Researcher: The target is a bacterial DUF59 domain-containing protein, with this sequence: MALTQEQETQIRERLMTVYDPELGIDIINLGLVYGIDRDDEGNVLITMTLTSPGCPIGPMLEEMIRDRLSELPFVKETYVQLVWQPRWDPRVHCSEEAKLALGIWE

The starting binder is a nanobody, with this sequence: QVQLVESGGGLVQAEGSLRLSCLVSGDISINVLLGWYRQAPGKQREFVARIFNPSRIKYADSVRGRFTISKDNSKKTLYLQMGSLQPEDTAVYYCRLLYNGGYWGQGTQVTVSS

This is the structural model for those sequences.
């Protein structure tokens, strides 16, 4: 069966508990998650970026994401694809809450 | 536009080997979840193998030890090396790419005669 909108919401809520350790803001509010894909077999692909290309926290974030999503009964495996296009731009990608936390004014 | 085109199917004797290929065309990276599925006449499509990277591979129990999945990022091609083929492996084989809603190929027929 295809995943419902409710299941997609549950995935996003779990991802909101995954924090960038340098900024202390979750990867959803930072706008680091570019896409979520899922199939009928419980496989989930997270397409995301990092705040900078040289950032060493990628493997740690991948493990945290796998751990948090494994808590959902309909998720069997989680895969994280790191991408560098489009480049992360906090003025474009961050939520209003994240912009306030980072001190980014319009 | 993304397209997946399978090739390498055909007729082979039991205990024989075939290598399937799936060429991914379009402006897309294959650093995503890729897989092979198969469908025999009158049966539901079933999982065969999937790969994300060489450390993240899974096989169906029925093919473990006989089939090998791999991919070549430079050629944007997914492979399935099939060995020790049996008549029950007869099916149309499909490749799948899980990204942006998912994509399927059109399939390639594999027929294993005894």
């Amino acid at each position: 069966m295809a995943l419902t909108q409710e299941q997609e919401t549950q995935i996003r809520e779990r991802l909101m508990t995954v924090y960038d350790p340098e900024l202390g803001i979750d990867i959803i509010n930072l706008g680091l998650v570019y896409g979520i894909d899922r199939d009928d077999e419980g496989n989930v692909l997270i397409t995301m970026t990092l705040t900078s290309p040289g950032c060493p926290i990628g493997p740690m974030l991948e493990e945290m994401i796998r751990d948090r999503l494994s808590e959902l009964p309909f998720v069997k495996e989680t895969y994280v694809q790191l991408v560098w296009q489009p480049r992360w731009d906090p003025r474009v990608h961050c939520s209003e809450e994240a912009k306030l936390a980072l001190g980014i004014w319009e | 536009q993304v397209q997946l085109v399978e090739s390498g199917g055909g007729l082979v004797q039991a205990e024989g080997s075939l290598r399937l290929s799936c060429l991914v065309s379009g402006d897309i990276s294959i650093n995503v979840l890729l897989g092979w599925y198969r469908q025999a006449p009158g049966k539901q499509r079933e999982f065969v193998a999937r790969i994300f990277n060489p450390s993240r591979i899974k096989y169906a129990d029925s093919v473990r030890g006989r089939f090998t999945i791999s991919k070549d990022n430079s050629k944007k091609t997914l492979y399935l090396q099939m060995g020790s083929l049996q008549p029950e492996d007869t099916a149309v084989y499909y490749c799948r790419l899980l990204y942006n809603g998912g994509y399927w190929g059109q399939g390639t027929q594999v027929t294993v005669s005894s």

Where does it sit?

Modeller: Mainly on the target's strands, around Asp37 to Thr47 and Glu77 to Gln81, with Glu41 in a loop and Glu62 and Arg66 in a neighbouring helix. Numbering runs sequentially along each chain, without an antibody scheme. Every structure and outcome here is computed, not measured.

Researcher: The first round swaps the binder's leucine 33 to phenylalanine, arginine 50 to tyrosine and arginine 56 to valine. Leu33 rests against target Asn43 and Tyr79, while the arginines form salt bridges with target Glu41 and Glu77, respectively. How well does it bind afterwards?

Modeller: Probably far less well, and no reliable pose emerges. Removing two positive charges from an acidic surface may hurt, but the three swaps can't be separated.

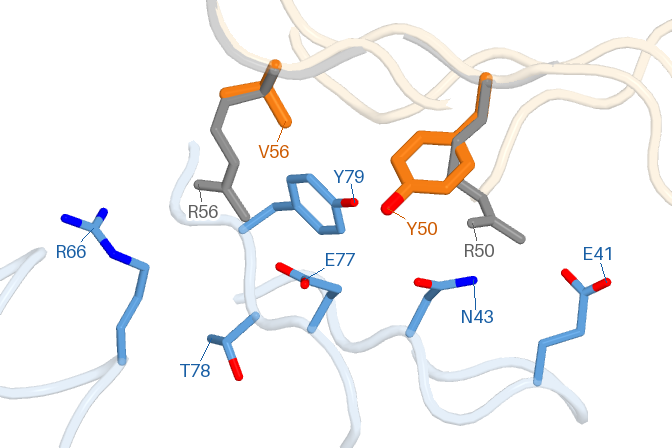
Arginine 56 to valine and arginine 50 to tyrosine, overlaid on the earlier pose near target Glu41, Glu77 and Tyr79, with old side chains gray, new ones orange and target residues blue. In every panel, a dashed line is a polar contact in that particular model; the text goes by what most predictions agree on, which may be fewer bonds.

Researcher: Consider arginine 50 to lysine, phenylalanine 52 to asparagine and asparagine 100 to glycine. Arg50 pairs with target Glu41, Phe52 leans on target Tyr79, and Asn100's backbone hydrogen-bonds to target Asp37. Worth it?

Modeller: Probably not; predicted binding falls sharply and the placement becomes uncertain. Lysine preserves the charge, so charge at 50 seems insufficient to hold this combination together.

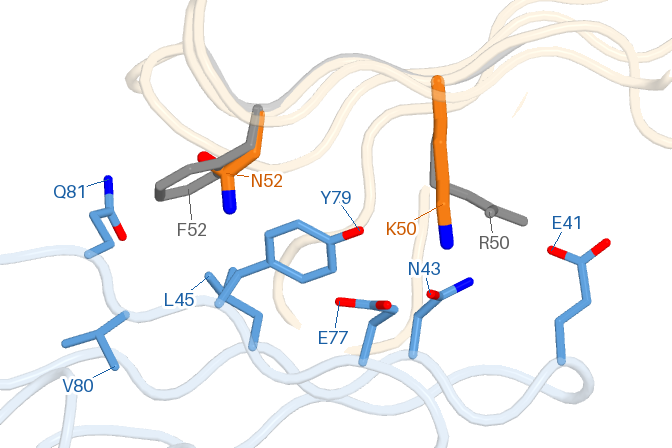
Arginine 50 to lysine and phenylalanine 52 to asparagine, overlaid on the earlier pose near target Glu41 and Tyr79.

Researcher: Binder Gly102, in CDR3, has no steady target contact. With glycine 102 to glutamine, is the binder stronger or weaker?

Modeller: Stronger, by prediction, and it becomes the incumbent, the best design so far. Gln102 only grazes target Met1 and Asp39. However, binder Arg96 gains a salt bridge to target Asp39, Arg50 a hydrogen bond to target Tyr79, and Phe52 contact with target Leu45. The benefit may be indirect, through a less flexible loop.

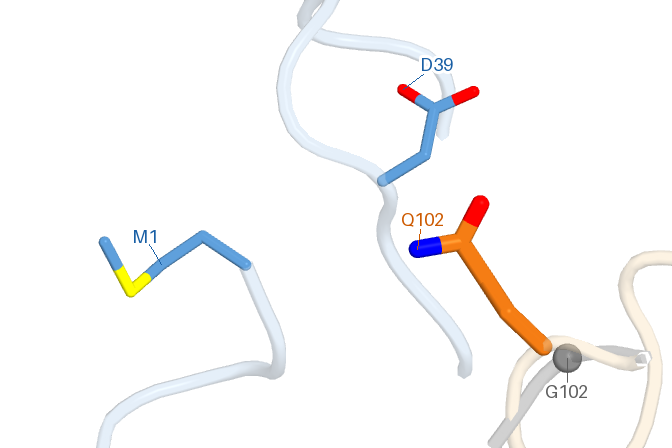
Glycine 102 to glutamine, with target Met1 and Asp39.

Researcher: Assume leucine 33 to threonine, arginine 50 to tyrosine and tyrosine 99 to proline. Leu33 meets target Asn43 and Tyr79, Arg50 bonds to target Glu41 and Tyr79, and Tyr99 covers target Leu45 and Thr47. Is binding predicted to drop?

Modeller: Yes, steeply, with no dependable pose. Lost packing, the missing salt bridge or proline's constraint on CDR3 could each contribute.

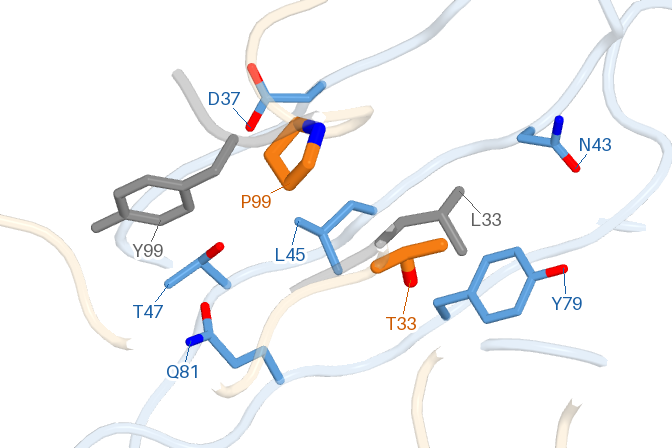
Leucine 33 to threonine and tyrosine 99 to proline, overlaid on the earlier pose near target Asn43, Leu45 and Tyr79.

Researcher: Binder Phe52, in CDR2, now lies against target Leu45, Tyr79, Val80 and Gln81. After phenylalanine 52 to valine, how is binding?

Modeller: Probably much poorer, and the binder finds no convincing position. This swap stands alone, so it is informative: valine is hydrophobic too, but likely too short to cover the patch that the ring spans.

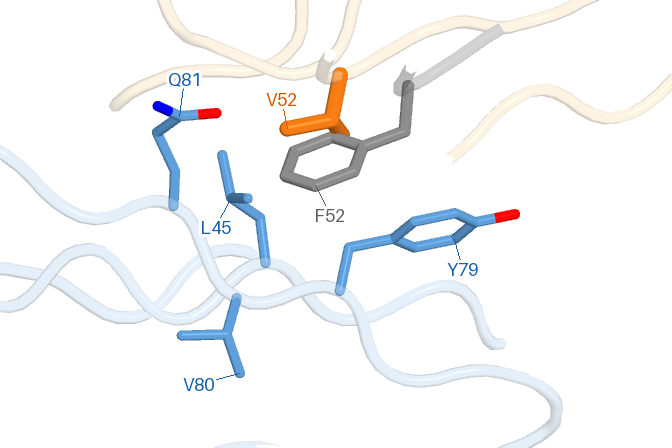
Phenylalanine 52 to valine, with target Leu45, Tyr79, Val80 and Gln81.

Researcher: What about isoleucine 28 to valine, valine 32 to glycine and tyrosine 99 to arginine? Ile28 makes no steady contact, while Val32 and Tyr99 both touch target Leu45. Worthwhile?

Modeller: Probably, yes. A gain is predicted, and all three enter the incumbent. Val28 stays off the target, Arg99 still meets target Leu45, and Gly32's backbone takes over the hydrogen bond to target Gln81 from binder Asn31, which now packs against that residue. Glycine may let CDR1 settle closer, and arginine may suit the acidic surroundings, but neither is tested alone.

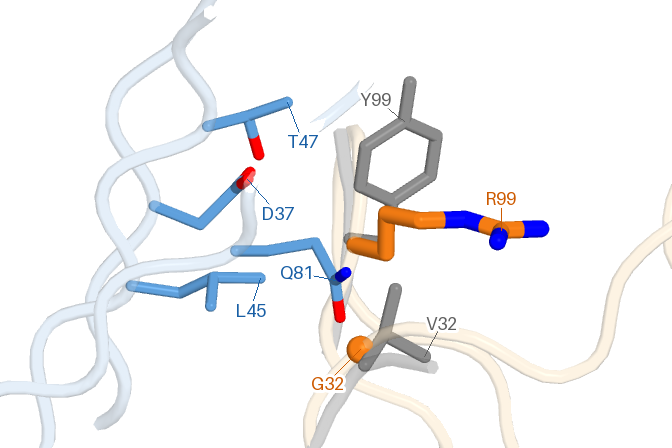
Tyrosine 99 to arginine and valine 32 to glycine, with target Asp37, Leu45 and Gln81.

Researcher: Take proline 54 to serine with asparagine 100 to glycine. Pro54 has no lasting contact, and Asn100 bonds to target Asp37 through its backbone. Stronger or weaker?

Modeller: Neither; predicted binding is comparable, so the incumbent stays. Ser54 makes no steady contact either, and Gly100 keeps the backbone bond, which needs no side chain.

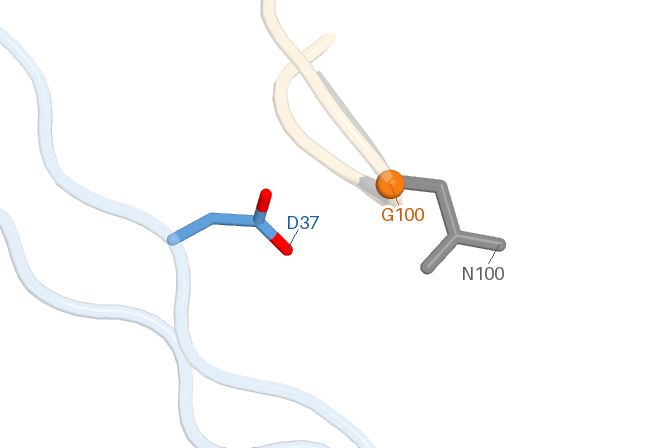
Asparagine 100 to glycine, with target Asp37.

Researcher: Suppose glycine 32 to isoleucine, asparagine 100 to histidine and glycine 101 to aspartate. Gly32's backbone bonds to target Gln81, and the other two backbones to target Asp37. Does predicted binding drop?

Modeller: Yes, heavily, and no pose is trustworthy. Replacing the glycines may crowd close backbone approaches, and Asp101 would bring negative charge near target Asp37 and Asp39.

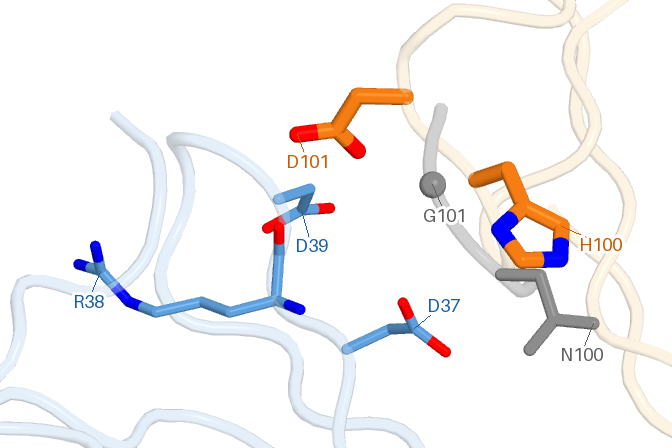
Glycine 101 to aspartate and asparagine 100 to histidine, with target Asp37, Arg38 and Asp39.

Researcher: After asparagine 100 to glycine alone, at that backbone contact with target Asp37, how well does it bind?

Modeller: Probably about as well as the incumbent, which remains. The backbone bond survives, though binder Arg50 loses its hydrogen bond to target Tyr79. The asparagine side chain looks dispensable.

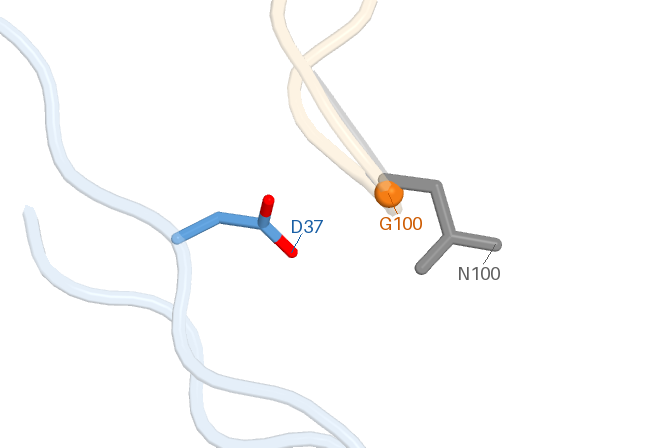
Asparagine 100 to glycine, beside target Asp37.

Researcher: Next come asparagine 31 to leucine, arginine 50 to proline and leucine 98 to isoleucine. Asn31 touches target Gln81, Arg50 bonds to target Glu41 and Tyr79, and Leu98 sits against target Asp37 and Arg38. Worth making?

Modeller: Probably not; a large loss is predicted, without a credible pose. Proline removes the salt bridge and could distort the binder's strand, though the other swaps may share the blame.

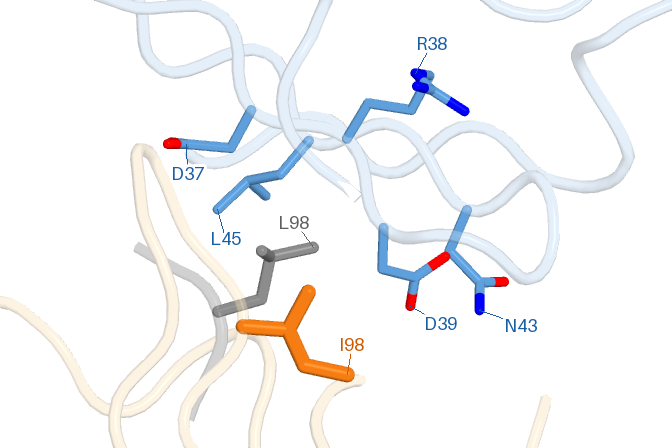
Leucine 98 to isoleucine, overlaid on the earlier pose near target Asp37, Arg38 and Asn43.

Researcher: Now asparagine 31 to proline, arginine 56 to leucine and leucine 98 to arginine. Asn31 meets target Gln81, and Leu98 target Asp37 and Arg38. Arg56 pairs with target Glu62 and Glu77, close to the target's like-charged Arg66. Stronger or weaker?

Modeller: Much weaker in the prediction, with the placement unresolved. Proline may bend CDR1, and Arg98 may fit poorly beside target Arg38, but no single cause is isolated.

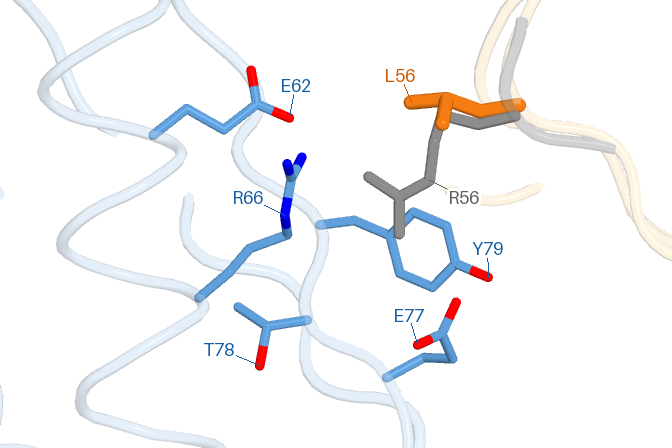
Arginine 56 to leucine, overlaid on the earlier pose near target Glu62, Arg66, Glu77 and Tyr79.

Researcher: Assume isoleucine 57 to proline, at a CDR2 position with no steady target contact. Is a drop predicted?

Modeller: Yes, binding is predicted to fall. Pro57 also stays off the target, but neighbouring Arg56 loses its salt bridge to target Glu77 and its hydrogen bond to target Thr78's backbone, and moves away from target Arg66. Binder Lys58 pairs with Glu77 instead. Proline probably reshapes this stretch of backbone.

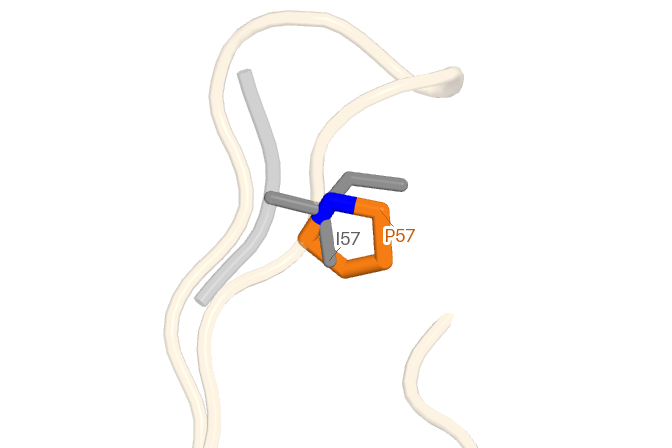
Isoleucine 57 to proline, with no target residue near enough to draw.

Researcher: Gly32 bonds to target Gln81, Arg99 touches target Leu45, and Gln102 brushes target Asp39. After glycine 32 to valine, arginine 99 to tyrosine and glutamine 102 to glycine, how is binding?

Modeller: Probably far worse. These restore three starting residues. Val32 returns to target Leu45, Tyr99 only skims the surface, and Gly102 has no steady contact. Binder Arg96's salt bridge to target Asp39 goes, as does Arg50's bond to target Tyr79. That supports the earlier gains as a group.

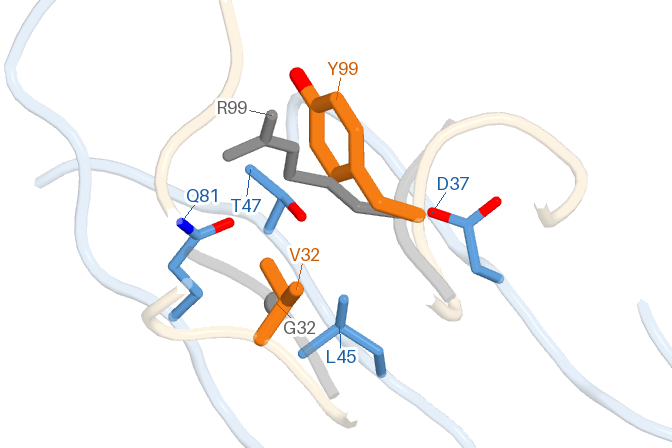
Arginine 99 to tyrosine and glycine 32 to valine, with target Leu45, Thr47 and Gln81.

Researcher: And serine 55 to aspartate, in CDR2, where the serine has no regular target contact? Worth it?

Modeller: Not for binding; no change is expected, and the incumbent stands. Asp55 also stays clear of the target, which probably explains why its charge is tolerated.

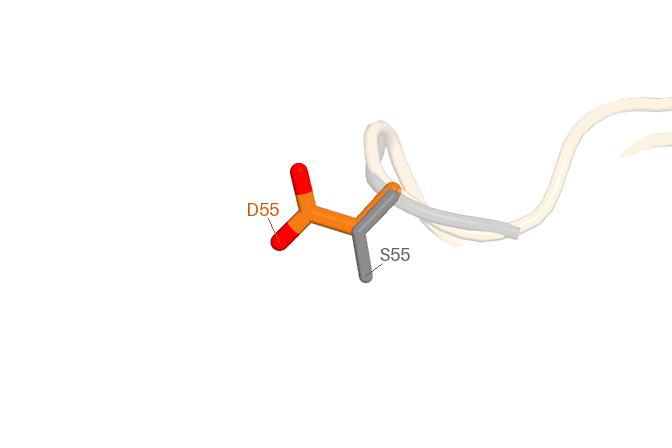
Serine 55 to aspartate, with no target residue close enough to show.

Researcher: In CDR1, Ile30 makes no steady contact and Asn31 rests on target Gln81. With isoleucine 30 to phenylalanine and asparagine 31 to aspartate, is it stronger or weaker?

Modeller: Stronger, as modelled, and both swaps join the incumbent. Phe30 has no steady contact, and Asp31 rests on target Gln81 as before, so the contacts don't explain the gain.

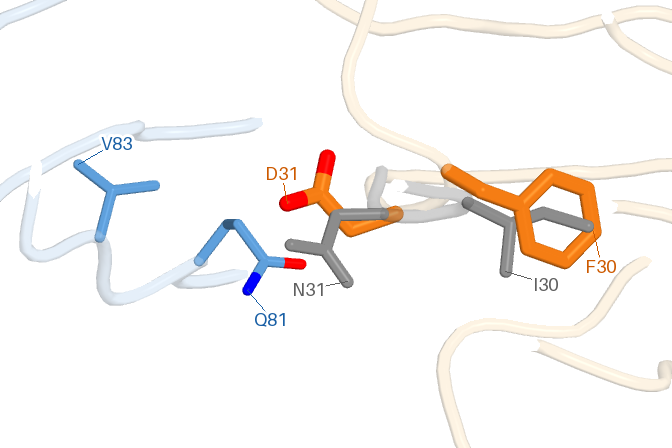
Asparagine 31 to aspartate and isoleucine 30 to phenylalanine, with target Gln81 and Val83.

Researcher: Suppose phenylalanine 52 to methionine and leucine 98 to arginine. Phe52 covers target Tyr79, Val80 and Gln81, and Leu98 meets target Asp37 and Arg38. Is binding expected to drop?

Modeller: Yes, greatly, and no firm pose remains. Methionine lacks the flat ring, while arginine puts a long, charged chain into a packing position. Either could be responsible.

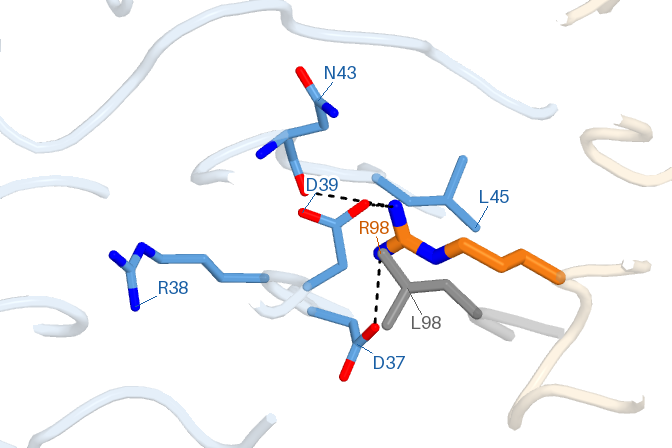
Leucine 98 to arginine, with target Asp37, Arg38 and Asp39.

Researcher: Arg96 forms a salt bridge with target Asp39, and Leu98 lies against target Asp37 and Arg38. After arginine 96 to leucine and leucine 98 to asparagine, how well does it bind?

Modeller: Probably much less well, with an uncertain placement. CDR3 gives up a charge pair and a nonpolar contact together, so their shares are unknown.

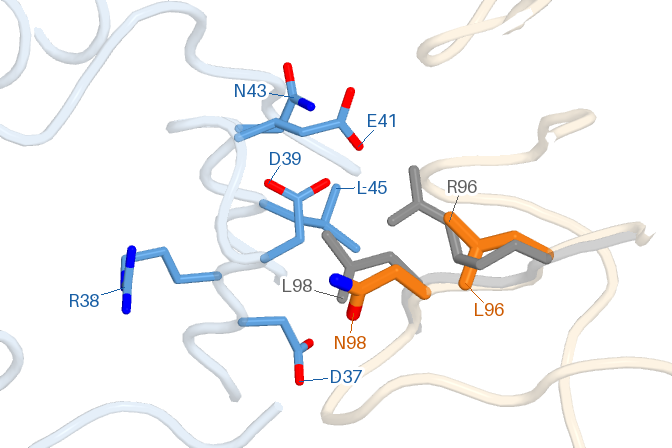
Leucine 98 to asparagine and arginine 96 to leucine, overlaid on the earlier pose near target Asp37, Arg38 and Asp39.

Researcher: Consider arginine 56 to methionine. Arg56 pairs with target Glu77, bonds to target Thr78's backbone, lies along target Tyr79 and sits near target Arg66. Worth it?

Modeller: Not for binding; it is predicted to stay level, so the incumbent holds. Met56 keeps only the Tyr79 contact, and binder Phe52 picks up target Leu45. Relief from repulsion by Arg66 may offset the lost bonds. This suggests that losing Arg56's charge doesn't by itself explain the earlier declines.

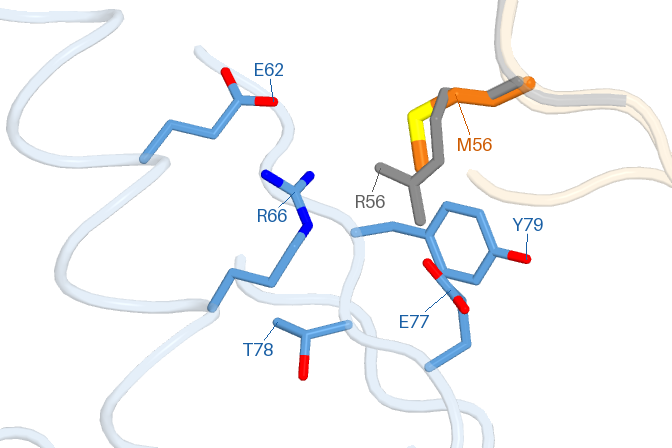
Arginine 56 to methionine, with target Arg66, Glu77, Thr78 and Tyr79.

Researcher: Which design comes out best overall?

Modeller: The one carrying Val28, Phe30, Asp31, Gly32, Arg99 and Gln102. It is predicted to bind far better than the start, with a confidently modelled interface. Its sequence is: QVQLVESGGGLVQAEGSLRLSCLVSGDVSFDGLLGWYRQAPGKQREFVARIFNPSRIKYADSVRGRFTISKDNSKKTLYLQMGSLQPEDTAVYYCRLLRNGQYWGQGTQVTVSS

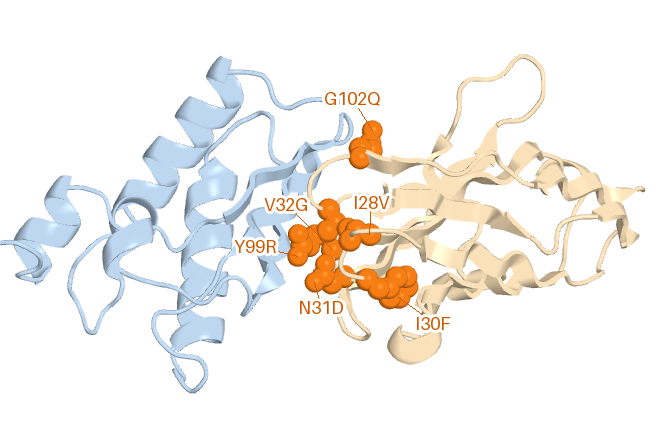
The final complex, with the target pale blue, the binder pale orange and side chains that differ from the start as orange spheres.

Researcher: What does this target want from a binder?

Modeller: The predictions favor a broad ring at binder position 52 over target Tyr79 to Gln81, with nonpolar support from Leu33 and Leu98. They favor arginines at 50 and 96 facing target Glu41 and Asp39, with binder Tyr37 also hydrogen-bonding to Glu41. Of these, only Phe52 is tested alone.

Backbone contacts complete the interface: binder Gly32 to target Gln81, and positions 100 and 101 to target Asp37. Glutamine is favored at 102, while Arg99 and the Phe30 and Asp31 pair are supported only within combinations. Positions 54, 55 and 100 tolerate the swaps tried, and 56 accepts methionine against target Tyr79.

The predictions argue against shrinking 52, placing proline at 57, and combinations that replace Arg50 or Leu98 or add bulk at the glycines in contact with the target.